Substitutions in a minibinder against a Devosia DUF6894 family protein

The target was a DUF6894 family protein from Devosia, possibly a single domain of it. Its site combined hydrophobic strand residues, one face of a helix, and neighboring loops rich in acidic and polar side chains. All structures and binding outcomes described here were computed, and none was measured.

Target sequence: MPRYFFDIKDDKESSVDSTGIELPNMDAAIREARRALAEMVGESLRDRGNGDIAVRIRDGAEGPVLLEVSLSTTMPDGKPKQK

Starting binder, 89 residues: MSRREKRRFVREVRREFERALRARDVREKLRLAARVNERMLRELRRVNPEAYERLRRDHLEFLESGSANSREAIILFFTLQMHRARRAL

This is the structural model for those sequences.
């Protein structure tokens, strides 16, 4: 099974994955990253973060694949609230 | 175990995992999440020893890595492990 590495970046910090996890293929890695993003976004918002998180999946051959979640807020004047 | 018993076990473990993720202290979060994963691994050892060995190896490697000091890395890793263990049960 290929080994996939999941690097994380948000508004406060970044983390480079040196461990990795064996998964059957990139589609499986993307599915698992989506599950994890749901949990991470929830914690970020509860911890007064802005909810913006990126996960980069590396496998050395097929990567990188980038998954990004962002939250934007539009104010009454029609303009976005700055993060 | 029966399908019904498996569903109850997984539901119970999932609730423990959600509580572990809410710990604010990173060391406590790691300890609690690791304990939940170890509970899944103990059950997996009985029903799928080959999967148990693979998941256990990754679990131990993560615990000794620098990533174990990151809240987000803890969340990511144990969410993946929970799903991997559930699928292998």
């Amino acid at each position: 099974m290929p080994r996939y590495f999941f690097d994380i970046k948000d508004d406060k910090e970044s983390s480079v994955d040196s461990t990795g996890i064996e998964l059957p293929n990139m589609d499986a890695a993307i599915r698992e990253a989506r599950r994890a993003l749901a949990e991470m976004v929830g914690e970020s918002l509860r911890d007064r973060g802005n909810g913006d998180i990126a996960v980069r999946i590396r496998d050395g051959a097929e990567g990188p694949v980038l998954l990004e979640v962002s939250l934007s807020t539009t104010m009454p004047d029609g303009k976005p609230k700055q993060k | 175990m029966s399908r019904r018993e498996k569903r109850r076990f997984v539901r119970e473990v999932r609730r423990e995992f959600e509580r572990a993720l809410r710990a604010r202290d990173v060391r406590e979060k790691l300890r609690l999440a690791a304990r939940v994963n170890e509970r899944m691994l103990r059950e997996l050892r009985r029903v799928n020893p080959e999967a148990y060995e693979r998941l256990r190896r990754d679990h131990l490697e993560f615990l000794e890595s620098g990533s174990a000091n990151s809240r987000e890395a803890i969340i990511l890793f144990f969410t993946l492990q929970m799903h991997r263990a559930r699928r292998a049960l």

In the starting model, the binder's fourth helix supplied most of the interface. Its residues from Glu72 to Arg84 lay across a target surface that included Phe6, Ile8, Ile21, Ala36 and Met40. Elsewhere, the binder formed salt bridges with the target's Arg3, Glu43 and Asp47. Each variant was built on the running best and compared with it.

Aspartate in place of the binder's Ser67 was predicted to be severely damaging. This loop serine had grazed the target from Ser15 to Ser18, and the variant could not be placed reliably on the target. Repulsion from the target's Asp17 was a possible cause, but there was no trustworthy structure to check.

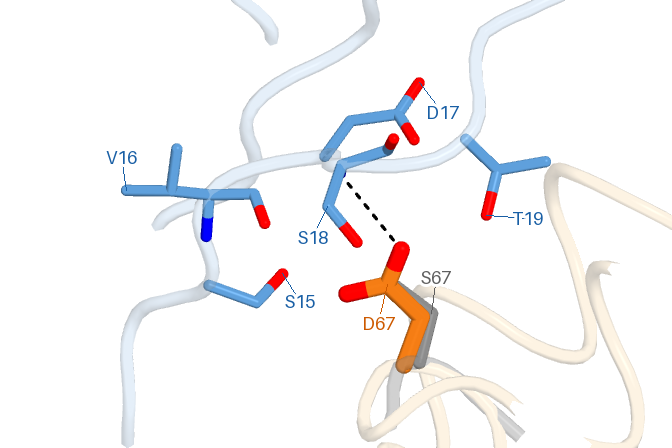
Aspartate in place of Ser67 near target residues Ser15 to Thr19, with the old side chain gray, the new one orange and the target blue. In every panel, a dashed line is a polar contact in that particular model; a bond that most other predictions lack is treated as absent in the text.

Arginine in place of Glu72, in the fourth helix, was expected to enhance affinity greatly. The glutamate had rested against the target's Ile8 and Met40, close to the similarly charged Asp10 and Glu13. Arginine kept the hydrophobic contacts, reached the target's Ile53 and formed salt bridges with its Asp10 and Glu43. Relief of charge repulsion probably contributed to the gain. This variant became the running best.

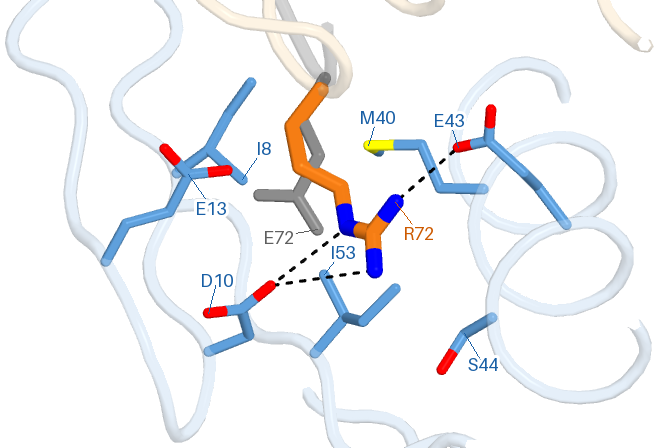
Arginine in place of Glu72, with the target's Ile8, Asp10, Glu13, Met40, Glu43 and Ile53.

Glutamate for Arg22, glycine for Asp58 and leucine for Ile75 were together computed to be unfavorable. Position 22 had no lasting target contact either way. Glycine gave up the salt bridge to the target's Arg3, while leucine kept the target's Glu39 and Met40 but lost Glu43. Either loss could have mattered, and the set was dropped.

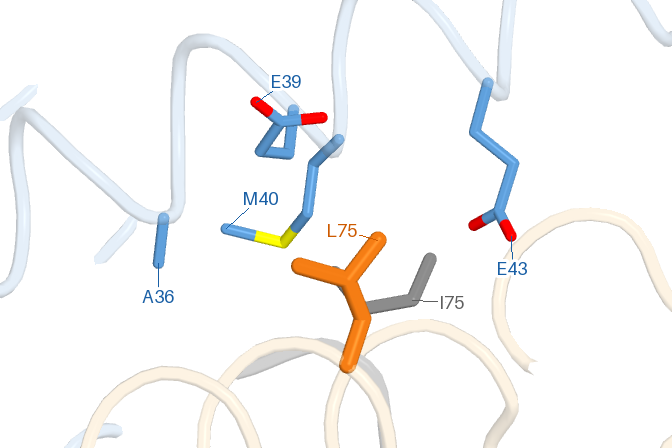
Leucine in place of Ile75, with the target's Ala36, Glu39, Met40 and Glu43.

Tryptophan in place of Leu76 was predicted to diminish binding sharply. From the fourth helix, leucine had nestled among the target's Phe6, Ile8, Ala36 and Val55. Tryptophan also reached Ala33 and Met40, but the binder's Arg24 and Lys29 lost their salt bridges. The large ring may have shifted the binder out of its fit.

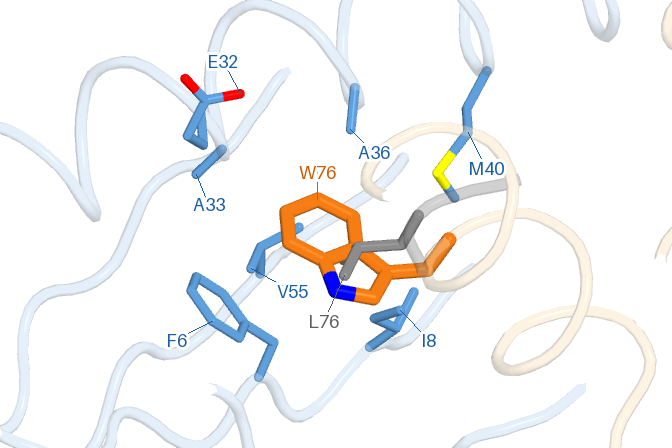
Tryptophan in place of Leu76, among the target's Phe6, Ile8, Ala33, Ala36, Met40 and Val55.

Tyrosine in place of Arg24 was predicted to be tolerated, with little change. This loop position traded a salt bridge with the target's Asp47 for simple contact with it, and the binder's Ser67 and Ser70 gained hydrogen bonds to the target. The bridge appeared dispensable, but the running best stayed as it was.

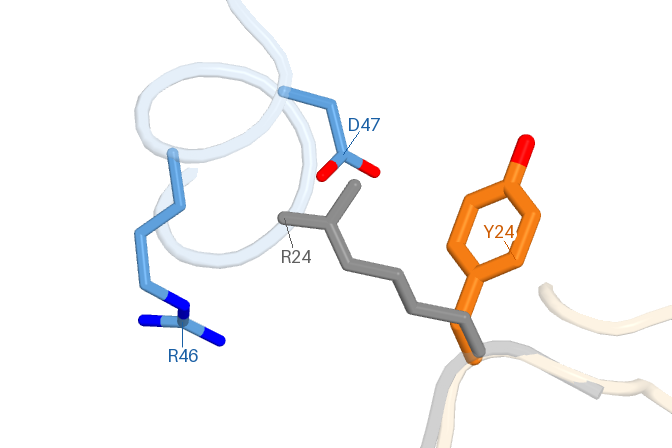
Tyrosine in place of Arg24, beside the target's Arg46 and Asp47.

With tyrosine in place of Leu76, the binder was far less likely to bind, by the model. The ring still met the target's Phe6, Ile8 and Ala36 but no longer Val55. Taken with the tryptophan result, this suggested a hydrophobic pocket better shaped for leucine than for a broad, rigid aromatic group.

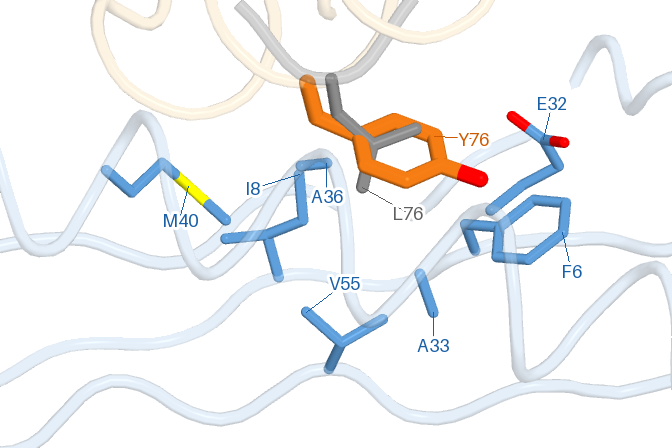
Tyrosine in place of Leu76, with the target's Phe6, Ile8, Ala36 and Val55.

Leucine for Phe62, asparagine for Ser65 and tyrosine for Phe77 were jointly expected to reduce affinity. Positions 62 and 65 had only skimmed the target's Thr19. Tyrosine kept the phenylalanine's contact with the target's Ile21 and added a hydrogen bond to its Asp17, but the binder's Asp58 lost its bridge to the target's Arg3. The decline could not be assigned to one substitution, and none was kept.

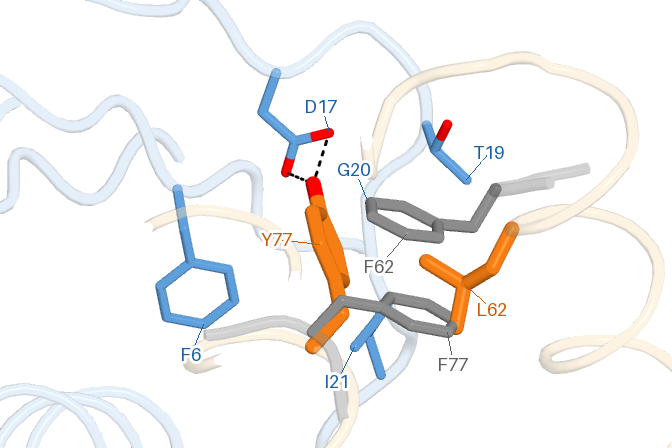
Tyrosine in place of Phe77 and leucine in place of Phe62, near the target's Asp17, Thr19 and Ile21.

Aspartate in place of Phe77 was computed to be unfavorable. The fourth helix lost this position's contact with the target's Ile21, and the binder's Leu76 also drew away from the target's Val55. A short, charged side chain was probably a poor cover for an exposed isoleucine.

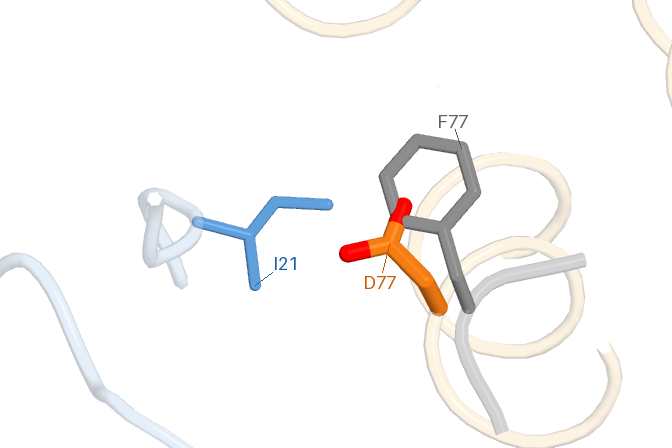
Aspartate in place of Phe77, with the target's Ile21.

Alanine in place of Ser65 left predicted binding about the same and was not adopted. Both side chains lay at the fringe of the interface, brushing the target's Thr19, so the hydroxyl of this loop serine seemed to contribute little.

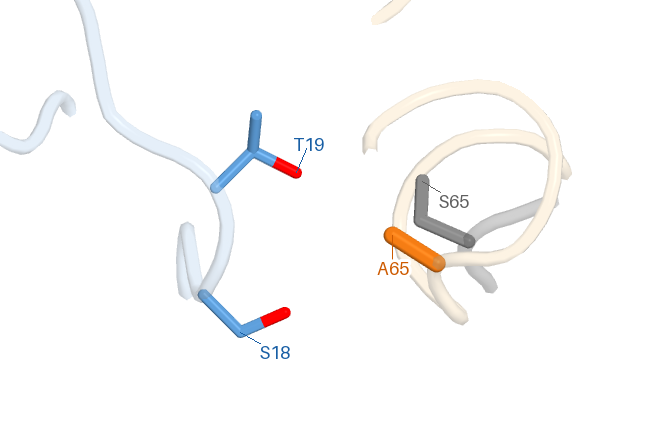
Alanine in place of Ser65, near the target's Ser18 and Thr19.

Asparagine for Arg22, leucine for Arg24 and serine for Asp58 were predicted to be highly damaging as a set. Position 22 stayed clear of the target, while the other substitutions removed salt bridges to the target's Asp47 and Arg3. Since tyrosine had been tolerated at position 24, suspicion fell more on the loss of Asp58, though that change was never tested alone.

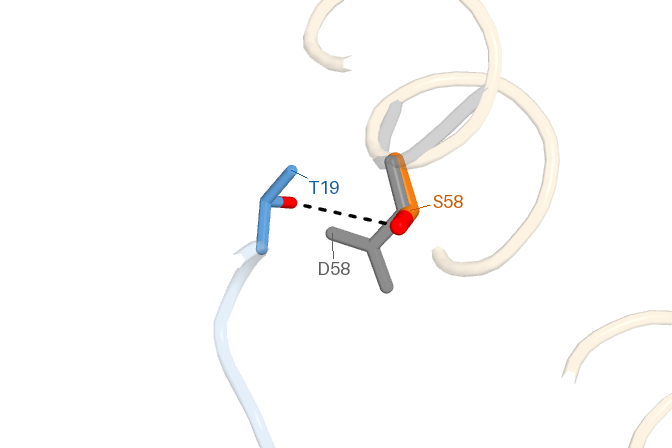
Serine in place of Asp58 near the target's Thr19, with the earlier binder overlaid on the new pose.

Phenylalanine in place of Arg54, in the third helix, was expected to reduce affinity. Old and new side chains alike made only glancing contact with the target's Glu22, so the contacts did not explain the result.

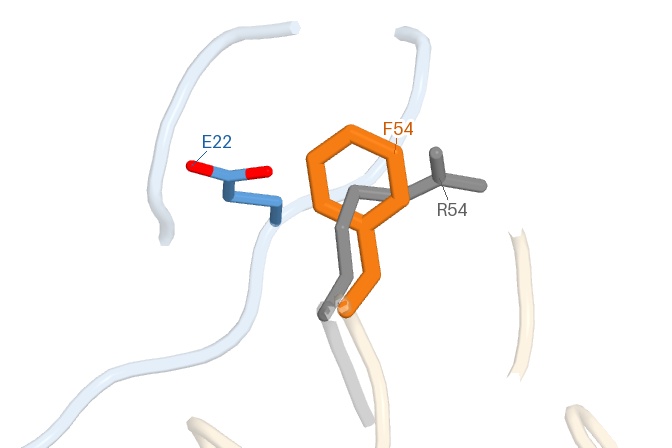
Phenylalanine in place of Arg54, near the target's Glu22.

Alanine for Thr79, arginine for Leu80 and tyrosine for His83, all in the fourth helix, were computed to be strongly unfavorable. Alanine gave up the threonine's contacts with the target's Arg35 and Ala36. Arginine brought a charge against the target's hydrophobic Phe6 and Ile21. Tyrosine stayed beside the target's Glu32 and Arg35 but lacked the histidine's hydrogen bonds to them. Each was a plausible cost, and their shares could not be separated.

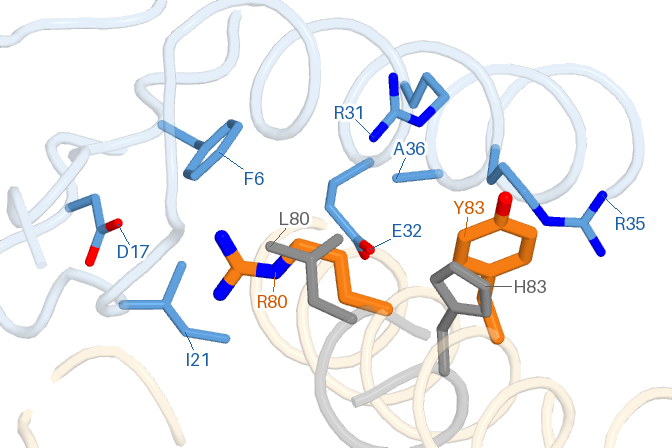
Arginine in place of Leu80 and tyrosine in place of His83, with the target's Phe6, Ile21, Glu32 and Arg35.

Proline in place of Arg54 was predicted to be tolerated, with no clear gain, and was not kept. The faint contact with the target's Glu22 disappeared, suggesting that it mattered little. Why proline, which often disturbs helices, fared better than phenylalanine remained unclear.

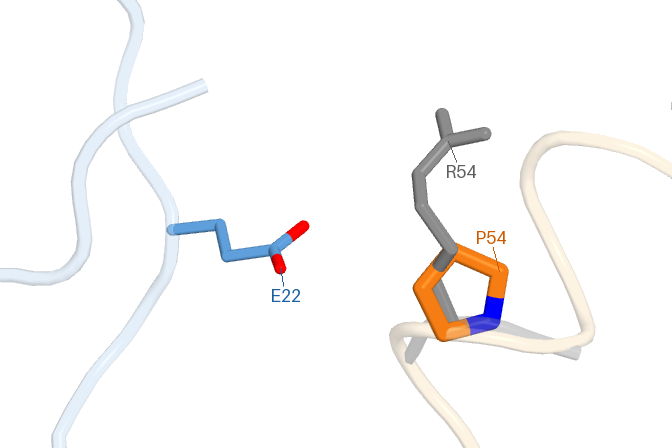
Proline in place of Arg54, with the target's Glu22.

Threonine in place of Phe77 was predicted to diminish binding. Like aspartate, it lost contact with the target's Ile21. Because threonine is uncharged, the likely problem they shared was a side chain too short to reach.

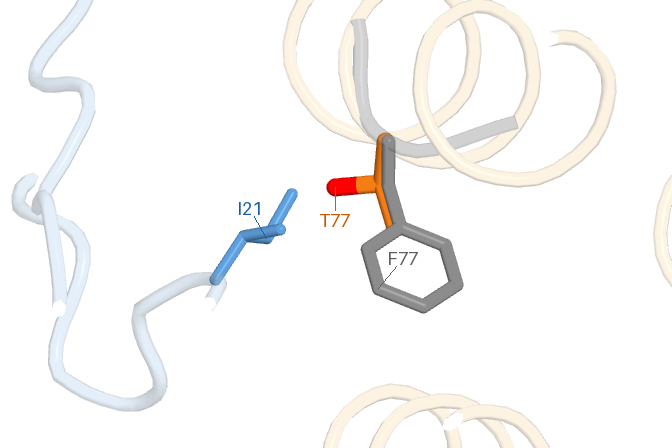
Threonine in place of Phe77, with the target's Ile21.

Isoleucine in place of Leu80 was predicted to boost binding. It met the same target residues, Phe6, Ile21 and Glu32, while the binder's Arg84 gained a hydrogen bond to the backbone of the target's Glu22. Branching closer to the backbone may have seated the helix a little differently while preserving the hydrophobic contact. This variant became the running best, carrying Arg72 and Ile80.

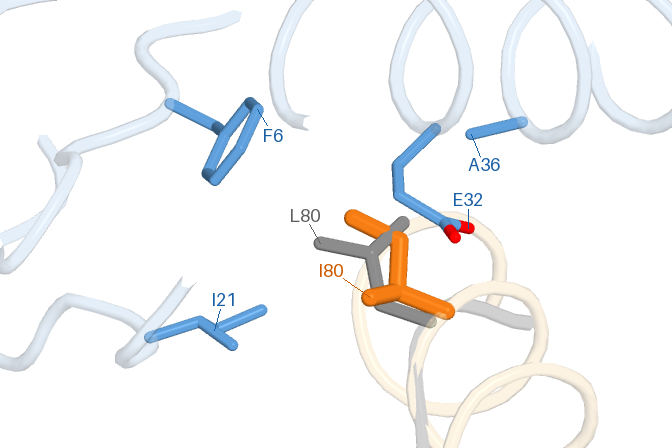
Isoleucine in place of Leu80, with the target's Phe6, Ile21, Glu32 and Ala36.

Valine for Ser67, asparagine for Ser70 and tyrosine for Arg71 together made the binder less likely to bind, by the model. Positions 67 and 70 remained in light contact with the target's loop around Ser15. Tyrosine replaced the arginine's salt bridges to the target's Glu43 and Asp47 with a hydrogen bond to Glu43. Losing a positive charge beside this acidic surface was a plausible but unisolated cause, and the set was discarded.

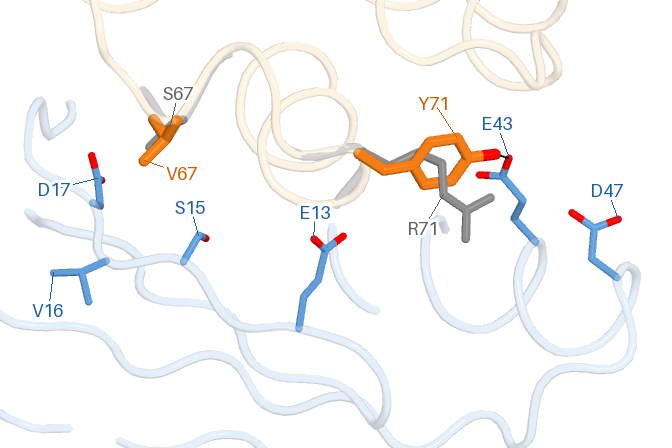
Tyrosine in place of Arg71 and valine in place of Ser67, with the target's Ser15, Val16, Glu43 and Asp47.

Aspartate in place of Ser67, now in the binder carrying Arg72 and Ile80, was computed to be unfavorable. This time the model showed it forming hydrogen bonds with the target's Ser18 and Thr19 while sitting near the negatively charged Asp17. Repulsion may have outweighed the new bonds, which would also fit the earlier result.

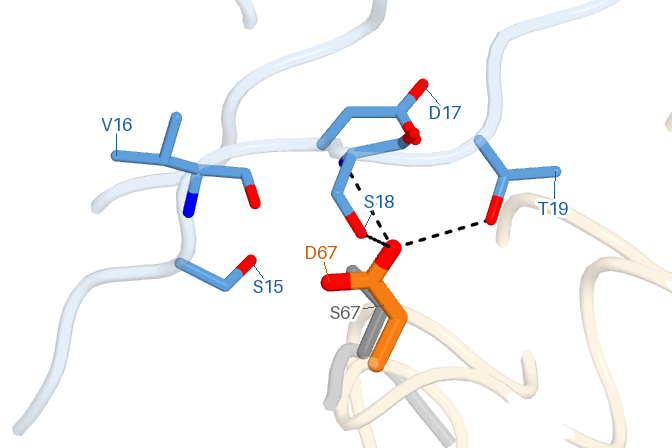
Aspartate in place of Ser67, with the target's Asp17, Ser18 and Thr19.

Glutamine for Arg57, lysine for Arg71 and glycine for Arg84 were together expected to reduce affinity. Glutamine lost a salt bridge to the target's Glu22, though it also removed a positive charge near the target's Arg3. Lysine, despite its charge, did not preserve the bridges to the target's Glu43 and Asp47. Glycine gave up contacts with the target's Ile21, Leu23 and Glu22 backbone. Any of these losses could have contributed, and the arginines were retained.

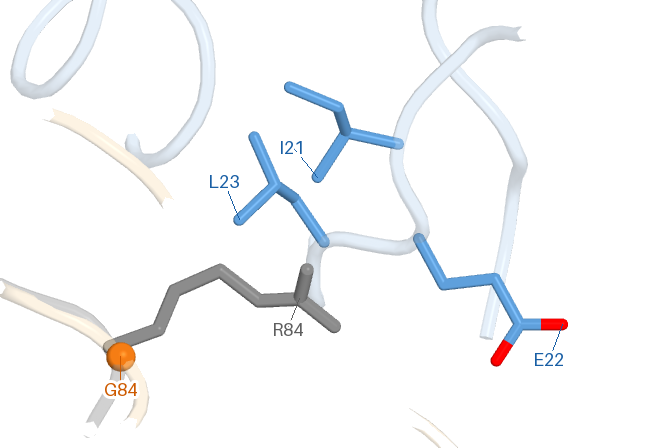
Glycine in place of Arg84, with the target's Ile21, Glu22 and Leu23.

Leucine for Glu61, asparagine for Ser70 and leucine for Arg72 were jointly predicted to be advantageous. In the third helix, Leu61 settled against the target's Thr19, and in the loop Asn70 made firmer contact with the target's Ser15. Leu72 lay against the target's Ile8, Asp10 and Met40 without the arginine's salt bridges, while the binder's Arg71 now paired with the target's Asp10, Glu13 and Asp47. No single substitution could be credited, but position 72 evidently did not need a positive charge in this setting. The variant became the running best.

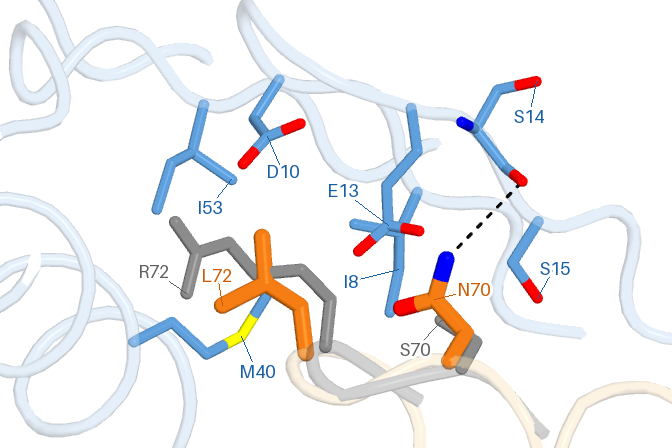
Leucine in place of Arg72 and asparagine in place of Ser70, with the target's Ile8, Asp10, Ser15 and Met40.

That variant was the best overall. It differed from the start by Leu61, Asn70, Leu72 and Ile80, had a confidently modelled interface, and was predicted to bind far better than the starting binder.

Final binder: MSRREKRRFVREVRREFERALRARDVREKLRLAARVNERMLRELRRVNPEAYERLRRDHLLFLESGSANNRLAIILFFTIQMHRARRAL

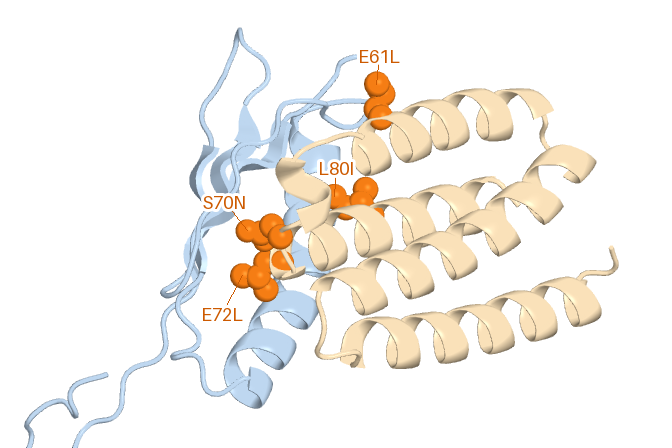
The final complex, with the target pale blue, the binder pale orange and the side chains that differ from the start as orange spheres.

The predictions favored a binder that laid a helix of well-fitted hydrophobic side chains across the target's Phe6, Ile8, Ile21, Ala36, Met40 and Val55. In the binder, that meant leucine rather than a large aromatic at 76, isoleucine at 80, and phenylalanine at 77 to reach the target's Ile21. Position 72 was best served by arginine or, alongside Leu61 and Asn70, by leucine, both offering a hydrocarbon stretch without a negative charge.

Around this core, the predictions supported keeping the binder's Ile75 and Thr79, Arg71 facing the target's acidic residues, Asp58 paired with the target's Arg3, His83 bonded to its Glu32 and Arg35, and Arg84 along its Ile21 to Leu23 loop, though these were only changed in groups. Binder positions 24 and 65 allowed some freedom. The features to avoid were acidic side chains at 67 and 72, near the target's own acids, bulky rings at 76, and short polar side chains at 77.